Fitting a minibinder to a STY0301 family protein

How does a small protein grip a surface made mostly of loops? The site on this STY0301 family protein from Massilia mixes exposed backbone and greasy side chains with charges of both signs. A partner has to replace the water around the polar groups while fitting closely over the nonpolar ones.

The target sequence: MRFRDAVFFPLFGVILQAVADAAPKAYVCPKSISEAALHVLAPGEEWKPFVSSPLYLSGAAPADGPPARLGILREDTATKTKAGWSRRYSLDGRYPEGKWLRCDYGSLGEVSMAKRLPDDTQSCTVKGKQGEHVGEAQIEVHCL

The starting 69-residue minibinder: MEEVLEKFREFKEGPPQYDVGKSAAQYLRLEALRRGKDFVRENREEIERLLREAGFTEEEVREVFEILE

A model of the two together, with the target as the first chain:
Amino acid sequence: MRFRDAVFFPLFGVILQAVADAAPKAYVCPKSISEAALHVLAPGEEWKPFVSSPLYLSGAAPADGPPARLGILREDTATKTKAGWSRRYSLDGRYPEGKWLRCDYGSLGEVSMAKRLPDDTQSCTVKGKQGEHVGEAQIEVHCL
Amino acid sequence: MEEVLEKFREFKEGPPQYDVGKSAAQYLRLEALRRGKDFVRENREEIERLLREAGFTEEEVREVFEILE
């Protein structure tokens, strides 16, 4: 009689996939729009346009849809200290034109640039502090 | 002013996190840049009527003008 236990215990009990934490994704707004990137079409040949300064990043937030929709969201949480500010946004619900990060430029937010976020983005935290230029903010965006 | 009413209706159709007051106020600031600095003041009654027609509450209408001021 041959006793053979071919016990290959597959090492199943050890594949605990480390659930990789869903690390926040960082998004970076361009710091400025350069003078060379700002094109002004003169209203006639007698007028000579001149752009004297870049537009500096002044704000950022997640938004409903692209910039022209003006879908401004209310933050869930906001804090402000001498060191800076932080705002958290929930992105629940329906976004028929998608979820976007909007970056604003100029002291009044005169110009915006935006990029689409993944449709499954659940929240964003926007942190900022005063930058080196008038109206400028240094901004970090992290979304889950 | 049809496009203004349509824009206000768009804001009311947003997700629950929508800040309809800020969205409408920012839209009106941009319209004033295009139409003239006095646009909102000169058309205030009609803008209020359009906001209500789009379904803004009294509180939301008040918030729009508080933000603009």
């Amino acid at each position: 009689m041959r006793f053979r236990d071919a016990v290959f215990f597959p090492l199943f009990g050890v594949i605990l996939q480390a659930v990789a934490d869903a690390a926040p994704k960082a998004y970076v707004c361009p710091k400025s729009i350069s003078e060379a990137a700002l094109h002004v079409l003169a209203p006639g040949e007698e007028w000579k346009p001149f752009v004297s300064s870049p537009l500096y990043l002044s704000g950022a937030a997640p938004a409903d849809g692209p910039p022209a929709r003006l879908g401004i969201l209310r933050e869930d949480t906001a804090t402000k200290t001498k060191a800076g500010w932080s705002r958290r946004y929930s992105l629940d619900g329906r976004y028929p034109e998608g979820k976007w990060l909007r970056c604003d430029y100029g002291s009044l937010g005169e110009v915006s640039m935006a990029k689409r976020l993944p449709d499954d983005t659940q929240s964003c935290t926007v942190k900022g502090k005063q930058g080196e230029h008038v109206g400028e903010a240094q901004i970090e965006v992290h979304c889950l | 002013m049809e496009e203004v009413l349509e824009k206000f209706r768009e804001f009311k159709e947003g997700p629950p996190q929508y800040d309809v007051g800020k969205s409408a106020a920012q839209y009106l600031r941009l319209e004033a840049l295009r139409r003239g600095k006095d646009f909102v003041r000169e058309n205030r009654e009609e803008i209020e009527r359009l906001l209500r027609e789009a379904g803004f509450t009294e509180e939301e209408v008040r918030e729009v003008f508080e933000i603009l001021e």

All structures here are computed, so every effect on binding is a prediction rather than a measurement. Each mutant carries swaps in the binder and is compared with the reference, the best design so far.

Problem: What does Gln17 to Arg do? This loop residue pairs its backbone with the target's Arg74 and hydrogen-bonds to target Ser90, Asp92 and Tyr95.

Solution: Predicted affinity holds about steady, and the reference stays. Arg17 keeps the backbone pairing and forms salt bridges with target Asp76 and Asp92, which may just offset the lost hydrogen bonds.

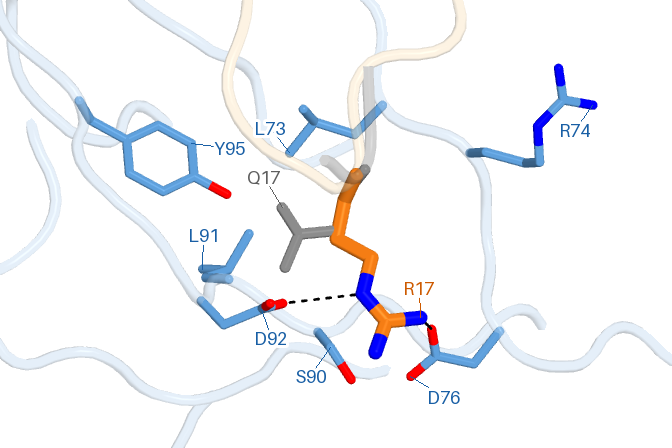
Gln17 to Arg near target Arg74, Asp76 and Asp92, with the old side chain gray, the new one orange and target residues blue. The close-ups each come from a single predicted structure, whose polar contacts are dashed; the text counts only contacts that most of the models share.

Problem: What about Gly14 to Gln with Leu30 to Arg? Gly14 grazes the target's Asp64 from the loop, while Leu30, in helix 2, rests on target Leu70.

Solution: The mutant is predicted to bind worse and is dropped. It has no reliable modeled placement, though trading a greasy contact for a charge is one plausible cost.

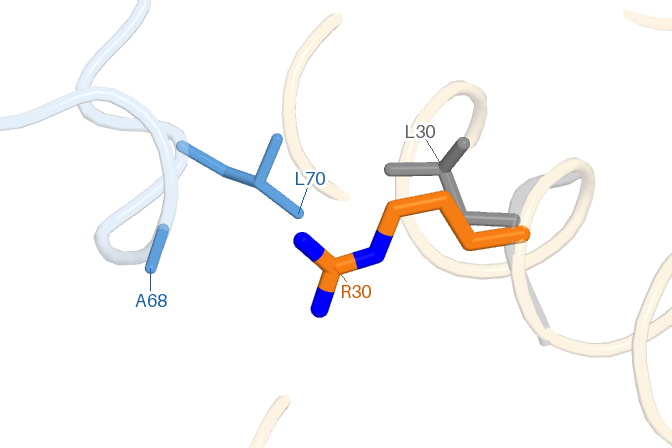
Leu30 to Arg beside target Ala68 and Leu70.

Problem: How do Gln17 to Glu and Asp19 to Glu fare together? Gln17 reaches the target's Asp92; Asp19, also in the loop, pairs backbones with target Ile72 and salt-bridges to Arg74.

Solution: Predicted affinity decreases sharply, and neither swap is kept. The complex is too uncertain to inspect, but Glu17 could repel Asp92, and the longer Glu19 might fit poorly.

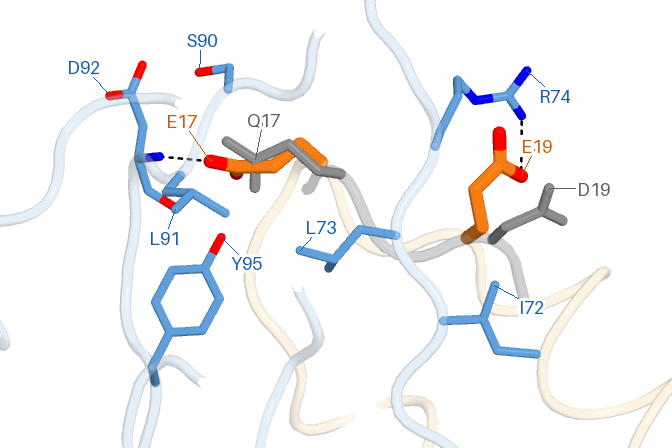
Gln17 to Glu and Asp19 to Glu near target Ile72, Arg74 and Asp92.

Problem: What happens with Gly14 to Lys alone, where the glycine only brushes target Asp64?

Solution: This mutant is predicted to bind worse, without a trustworthy pose, so Gly14 stays. Since the Gln14 mutant also suffers, the loop may need glycine's flexibility or small size.

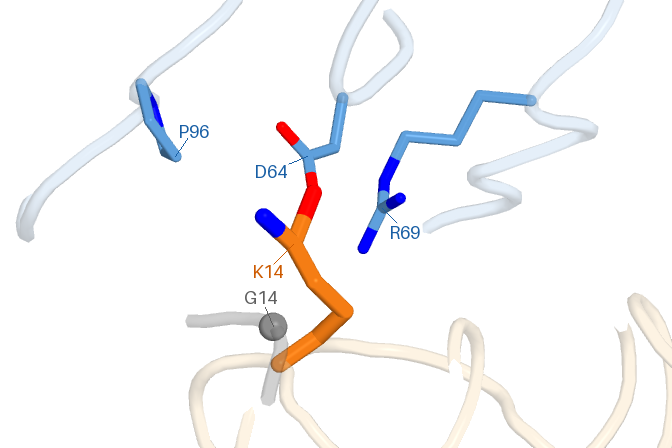
Gly14 to Lys near target Asp64, Arg69 and Pro96.

Problem: Does Glu63 to Ala matter? Glu63 sits in helix 4, in faint contact with the target's Arg74.

Solution: Predicted affinity is essentially unchanged, and the reference stands. Ala63 makes no lasting contact and a few others loosen, but this position appears peripheral.

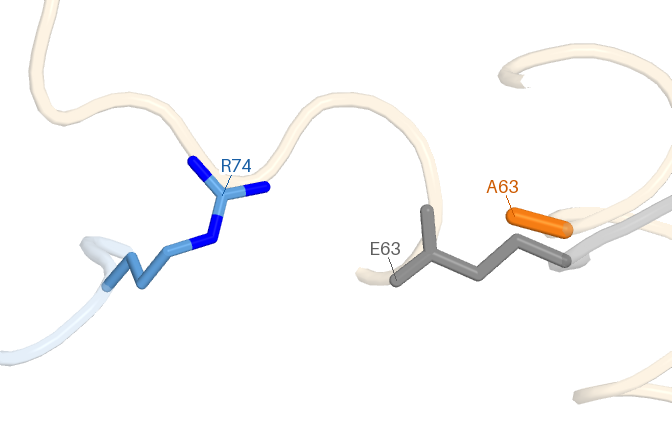
Glu63 to Ala beside target Arg74.

Problem: What follows from Asp19 to Asn? The aspartate has a backbone bond to target Ile72 and a salt bridge to target Arg74.

Solution: Predicted affinity increases, making this the new reference. Asn19 keeps the backbone bond, hydrogen-bonds to Arg74 and now lies against Ile72 too. A neutral amide is probably cheaper to strip of water beside that greasy side chain.

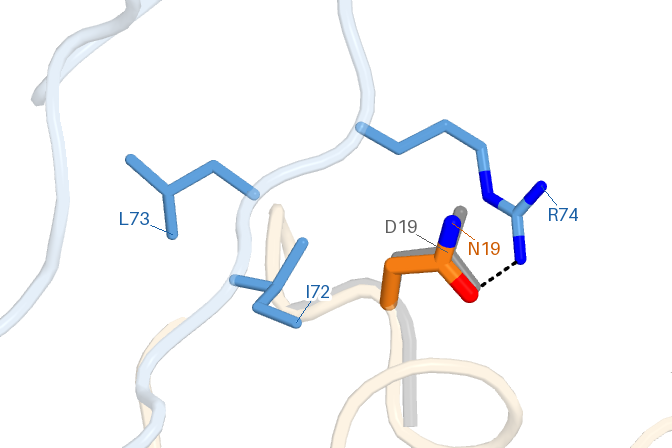
Asp19 to Asn with target Ile72, Leu73 and Arg74.

Problem: What comes of Pro15 to Tyr with Gln26 to Arg? Pro15 leans on the target's Tyr95 from the loop, and Gln26 on target Ile72 from helix 2.

Solution: The pair is predicted to bind worse and is set aside. Arg26 still meets Ile72, but Tyr15 leaves Tyr95 and only skims target Arg74, while the binder's Glu10 loses target Arg69. The ring may be too large, though either swap could be responsible.

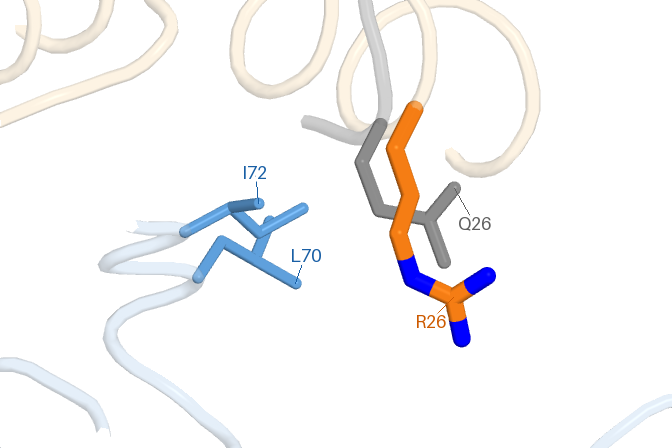
Gln26 to Arg near target Leu70 and Ile72.

Problem: How does helix 1 respond to Glu10 to Phe with Phe11 to Ile? Glu10 salt-bridges to target Arg69, and Phe11 covers target Leu70.

Solution: A large decrease in predicted affinity rules the pair out. No dependable pose emerges; losing a charged contact and shrinking the cover over Leu70 might both contribute.

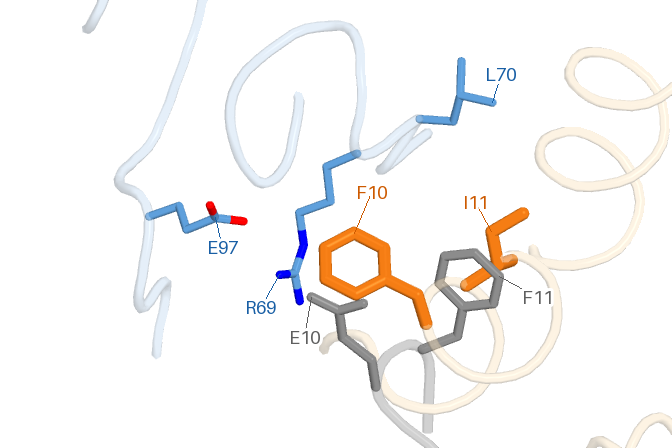
Glu10 to Phe and Phe11 to Ile near target Arg69, Leu70 and Glu97.

Problem: What about two aromatics, Gln17 to Tyr and Leu30 to Trp? Gln17 bonds with target Arg74, Ser90, Asp92 and Tyr95, while Leu30 touches target Leu70.

Solution: Predicted affinity decreases, and both are discarded. Either ring could crowd its neighbors, but the model cannot place the binder well enough to tell.

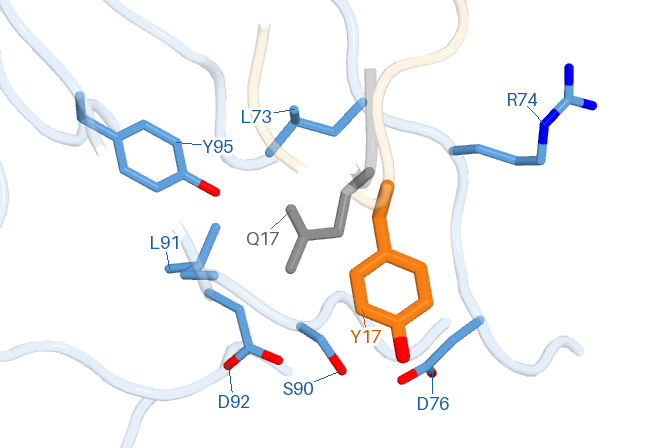
Gln17 to Tyr among target Arg74, Ser90, Asp92 and Tyr95.

Problem: What is the effect of Gln17 to Asn with Lys22 to Phe? Gln17 stretches to the target's Asp92 and Tyr95; Lys22, in helix 2, lies along target Ile72.

Solution: The mutant is predicted to bind worse, so the reference remains. Phe22 still contacts Ile72, and Asn17 bonds to the backbone of target Arg74 and Ser90 but misses Asp92 and Tyr95. Its shorter reach is a possible cause, though Phe22 may share the blame.

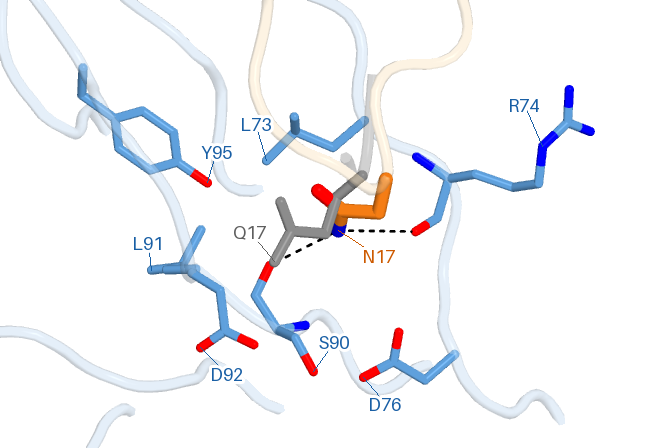
Gln17 to Asn near target Arg74, Ser90, Asp92 and Tyr95.

Problem: What happens with Glu10 to Arg and Pro15 to Ala? The old residues engage target Arg69 and Tyr95, respectively.

Solution: Predicted affinity barely moves, and neither is adopted. Both new residues lack steady contacts and binder Gln17 loses some bonds, but a new salt bridge from binder Lys22 to target Glu75 may compensate.

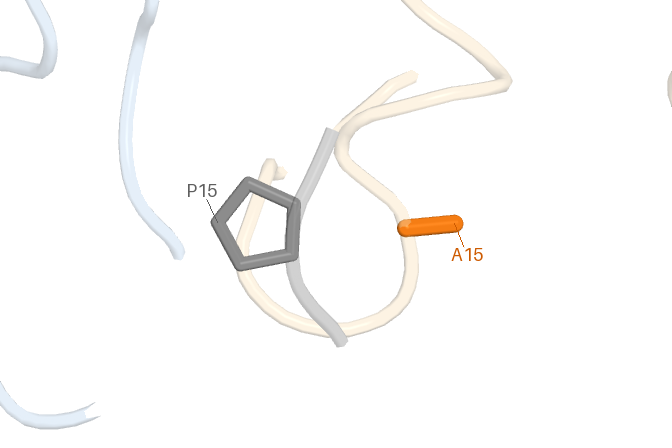
Pro15 to Ala, with the old binder laid onto the new pose and no target residue close enough to draw.

Problem: And Pro15 to Gln with Glu63 to Trp? Pro15 sits against target Tyr95, and in this reference Glu63 salt-bridges to target Arg74.

Solution: Binding is predicted to be worse, and the mutant is left behind. Its placement is unresolved. Because Ala63 was tolerated earlier, added bulk at either position seems a likelier cause than the lost charge.

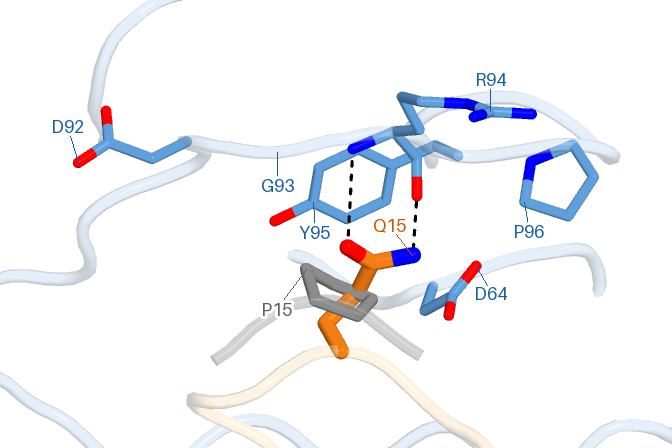
Pro15 to Gln near target Asp64, Gly93 and Tyr95.

Problem: What do Pro15 to Ser and Tyr18 to Leu do to the loop? Pro15 touches target Tyr95; Tyr18 hydrogen-bonds to target Asp64 and Arg69 and lies over Gly71 and Leu73.

Solution: Predicted affinity increases greatly, and both swaps enter the reference. Ser15 stays against Tyr95 and bonds to Asp64 through its side chain and its backbone, where proline has no NH to offer. Leu18 still covers Asp64 and Gly71 and gains a backbone bond to target Arg74. The loop probably seats better, although the credit cannot be divided.

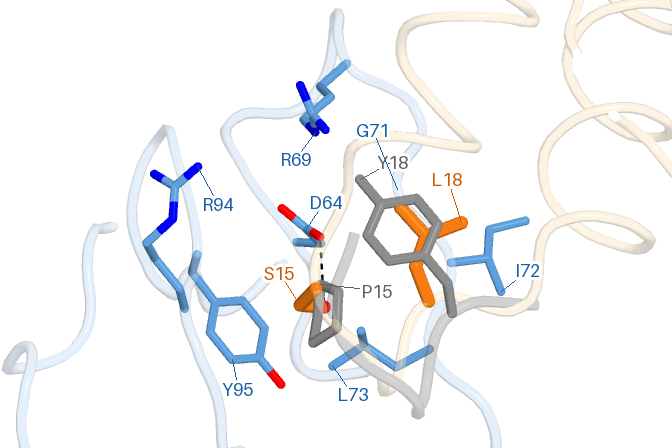
Tyr18 to Leu and Pro15 to Ser near target Asp64, Arg69, Gly71 and Tyr95.

Problem: How does Glu10 to Arg fare alongside Gln26 to Glu? Glu10 salt-bridges to target Arg69 but sits near the like-charged target Glu97, while Gln26 contacts target Ile72.

Solution: This mutant is predicted to bind better and becomes the reference. Arg10 keeps a backbone bond to Arg69 and pairs with Glu97, at the price of nearing Arg69's positive charge. Glu26 stays on Ile72, and binder Gln17 gains bonds to target Asp92 and Tyr95. These contacts do not reveal which swap helps.

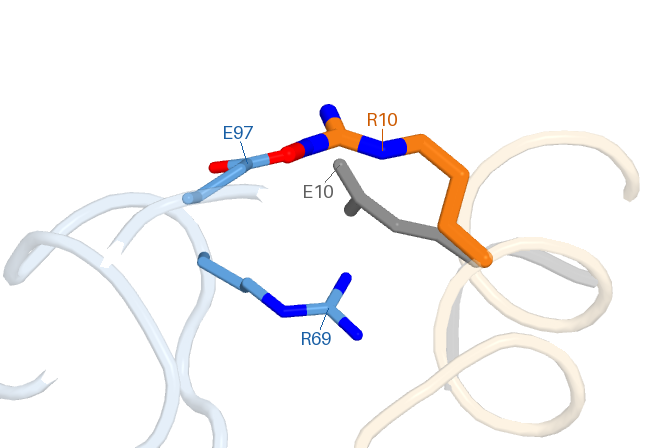
Glu10 to Arg with target Arg69 and Glu97.

Problem: What if the charge flips with Arg10 to Asp? Arg10 is attracted to the target's Glu97 and repelled by its Arg69.

Solution: Predicted affinity stays level, so Arg10 remains. Asp10 keeps the backbone bond, salt-bridges to Arg69 and now sits near the like charge of Glu97. Either sign seems to buy one attraction and one repulsion, hinting that Glu26 contributed to the previous gain.

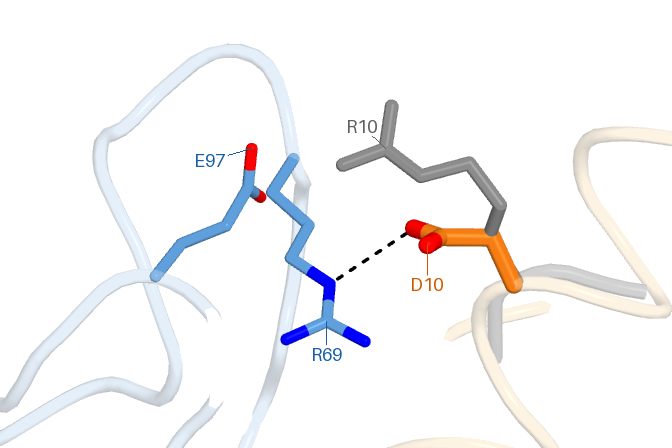
Arg10 to Asp with target Arg69 and Glu97.

Problem: What do Lys22 to Asn and Ser23 to Met do in helix 2? Lys22 flanks target Ile72, and Ser23 hydrogen-bonds to the backbone of target Leu70 and Ile72.

Solution: The mutant is predicted to bind far worse and is rejected. Asn22 still touches Ile72. Met23 presses against Leu70, Gly71 and Ile72 without serine's bonds, and binder Ser15 lets go of target Asp64. Methionine may wedge the surfaces apart, though it is not tested alone.

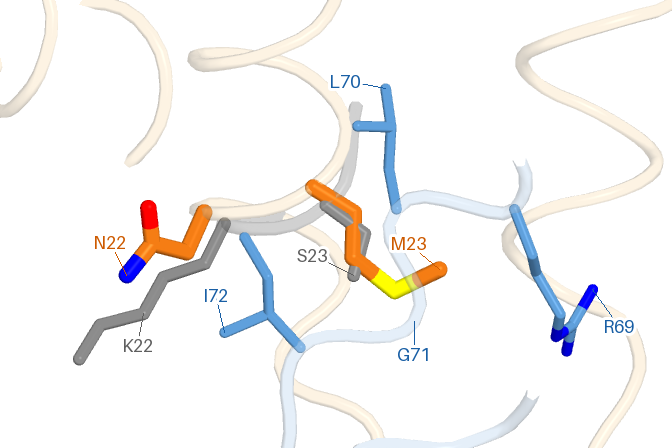
Ser23 to Met and Lys22 to Asn along target Leu70, Gly71 and Ile72.

Problem: What results from Ser15 to Tyr with Leu18 to Phe? Ser15 bonds to target Asp64 and Tyr95, and Leu18 rests on target Asp64 and Gly71.

Solution: Predicted affinity decreases steeply, leaving the reference in place. Phe18 retains leucine's contacts and adds target Arg69, but Tyr15 gives up serine's bonds and only grazes target Arg74. As in the earlier Tyr15 mutant, bulk there is a plausible problem, though Phe18 may add to it.

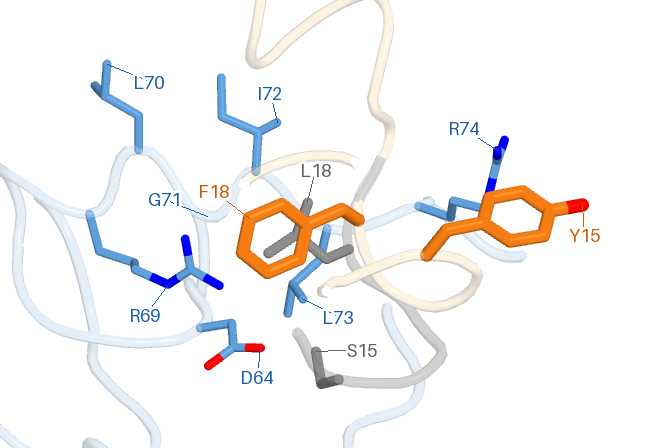
Leu18 to Phe and Ser15 to Tyr near target Asp64, Arg69, Gly71 and Arg74.

The best design carries Glu10 to Arg, Pro15 to Ser, Tyr18 to Leu, Asp19 to Asn and Gln26 to Glu. It is predicted to bind far better than the start, with a confidently modeled interface.

Its sequence: MEEVLEKFRRFKEGSPQLNVGKSAAEYLRLEALRRGKDFVRENREEIERLLREAGFTEEEVREVFEILE

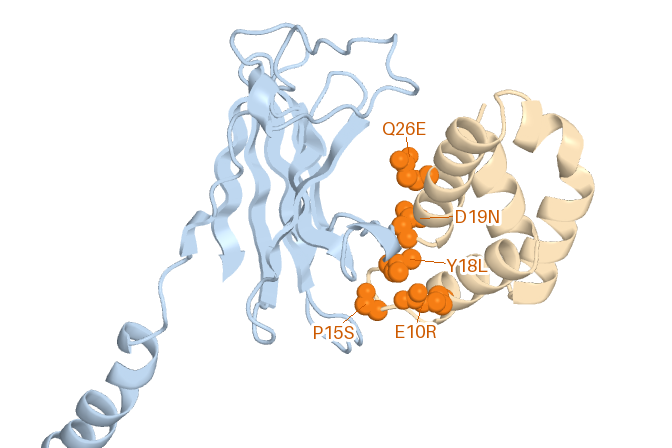
The whole final complex, with the target pale blue, the binder pale orange and side chains that differ from the start as orange spheres.

So what does this target want? The predictions favor a binder loop that hydrogen-bonds to the backbone of target Ile72 and Arg74. Within that loop, they favor glycine at 14, a small polar residue at 15 facing target Asp64, a long hydrogen-bond donor at 17 reaching target Asp92, leucine at 18 and a neutral amide at 19.

In the helices, the favored design covers target Leu70 with Phe11, Tyr27 and Leu30, flanks target Ile72 with Lys22 and Glu26, and bonds the small Ser23 to the target's backbone. Position 10 accepts either charge. The models argue against long side chains at 14 and, more tentatively because the swaps came in pairs, against bulk at 15, 23 or 30, an acid or ring at 17, and a Phe10 and Ile11 combination.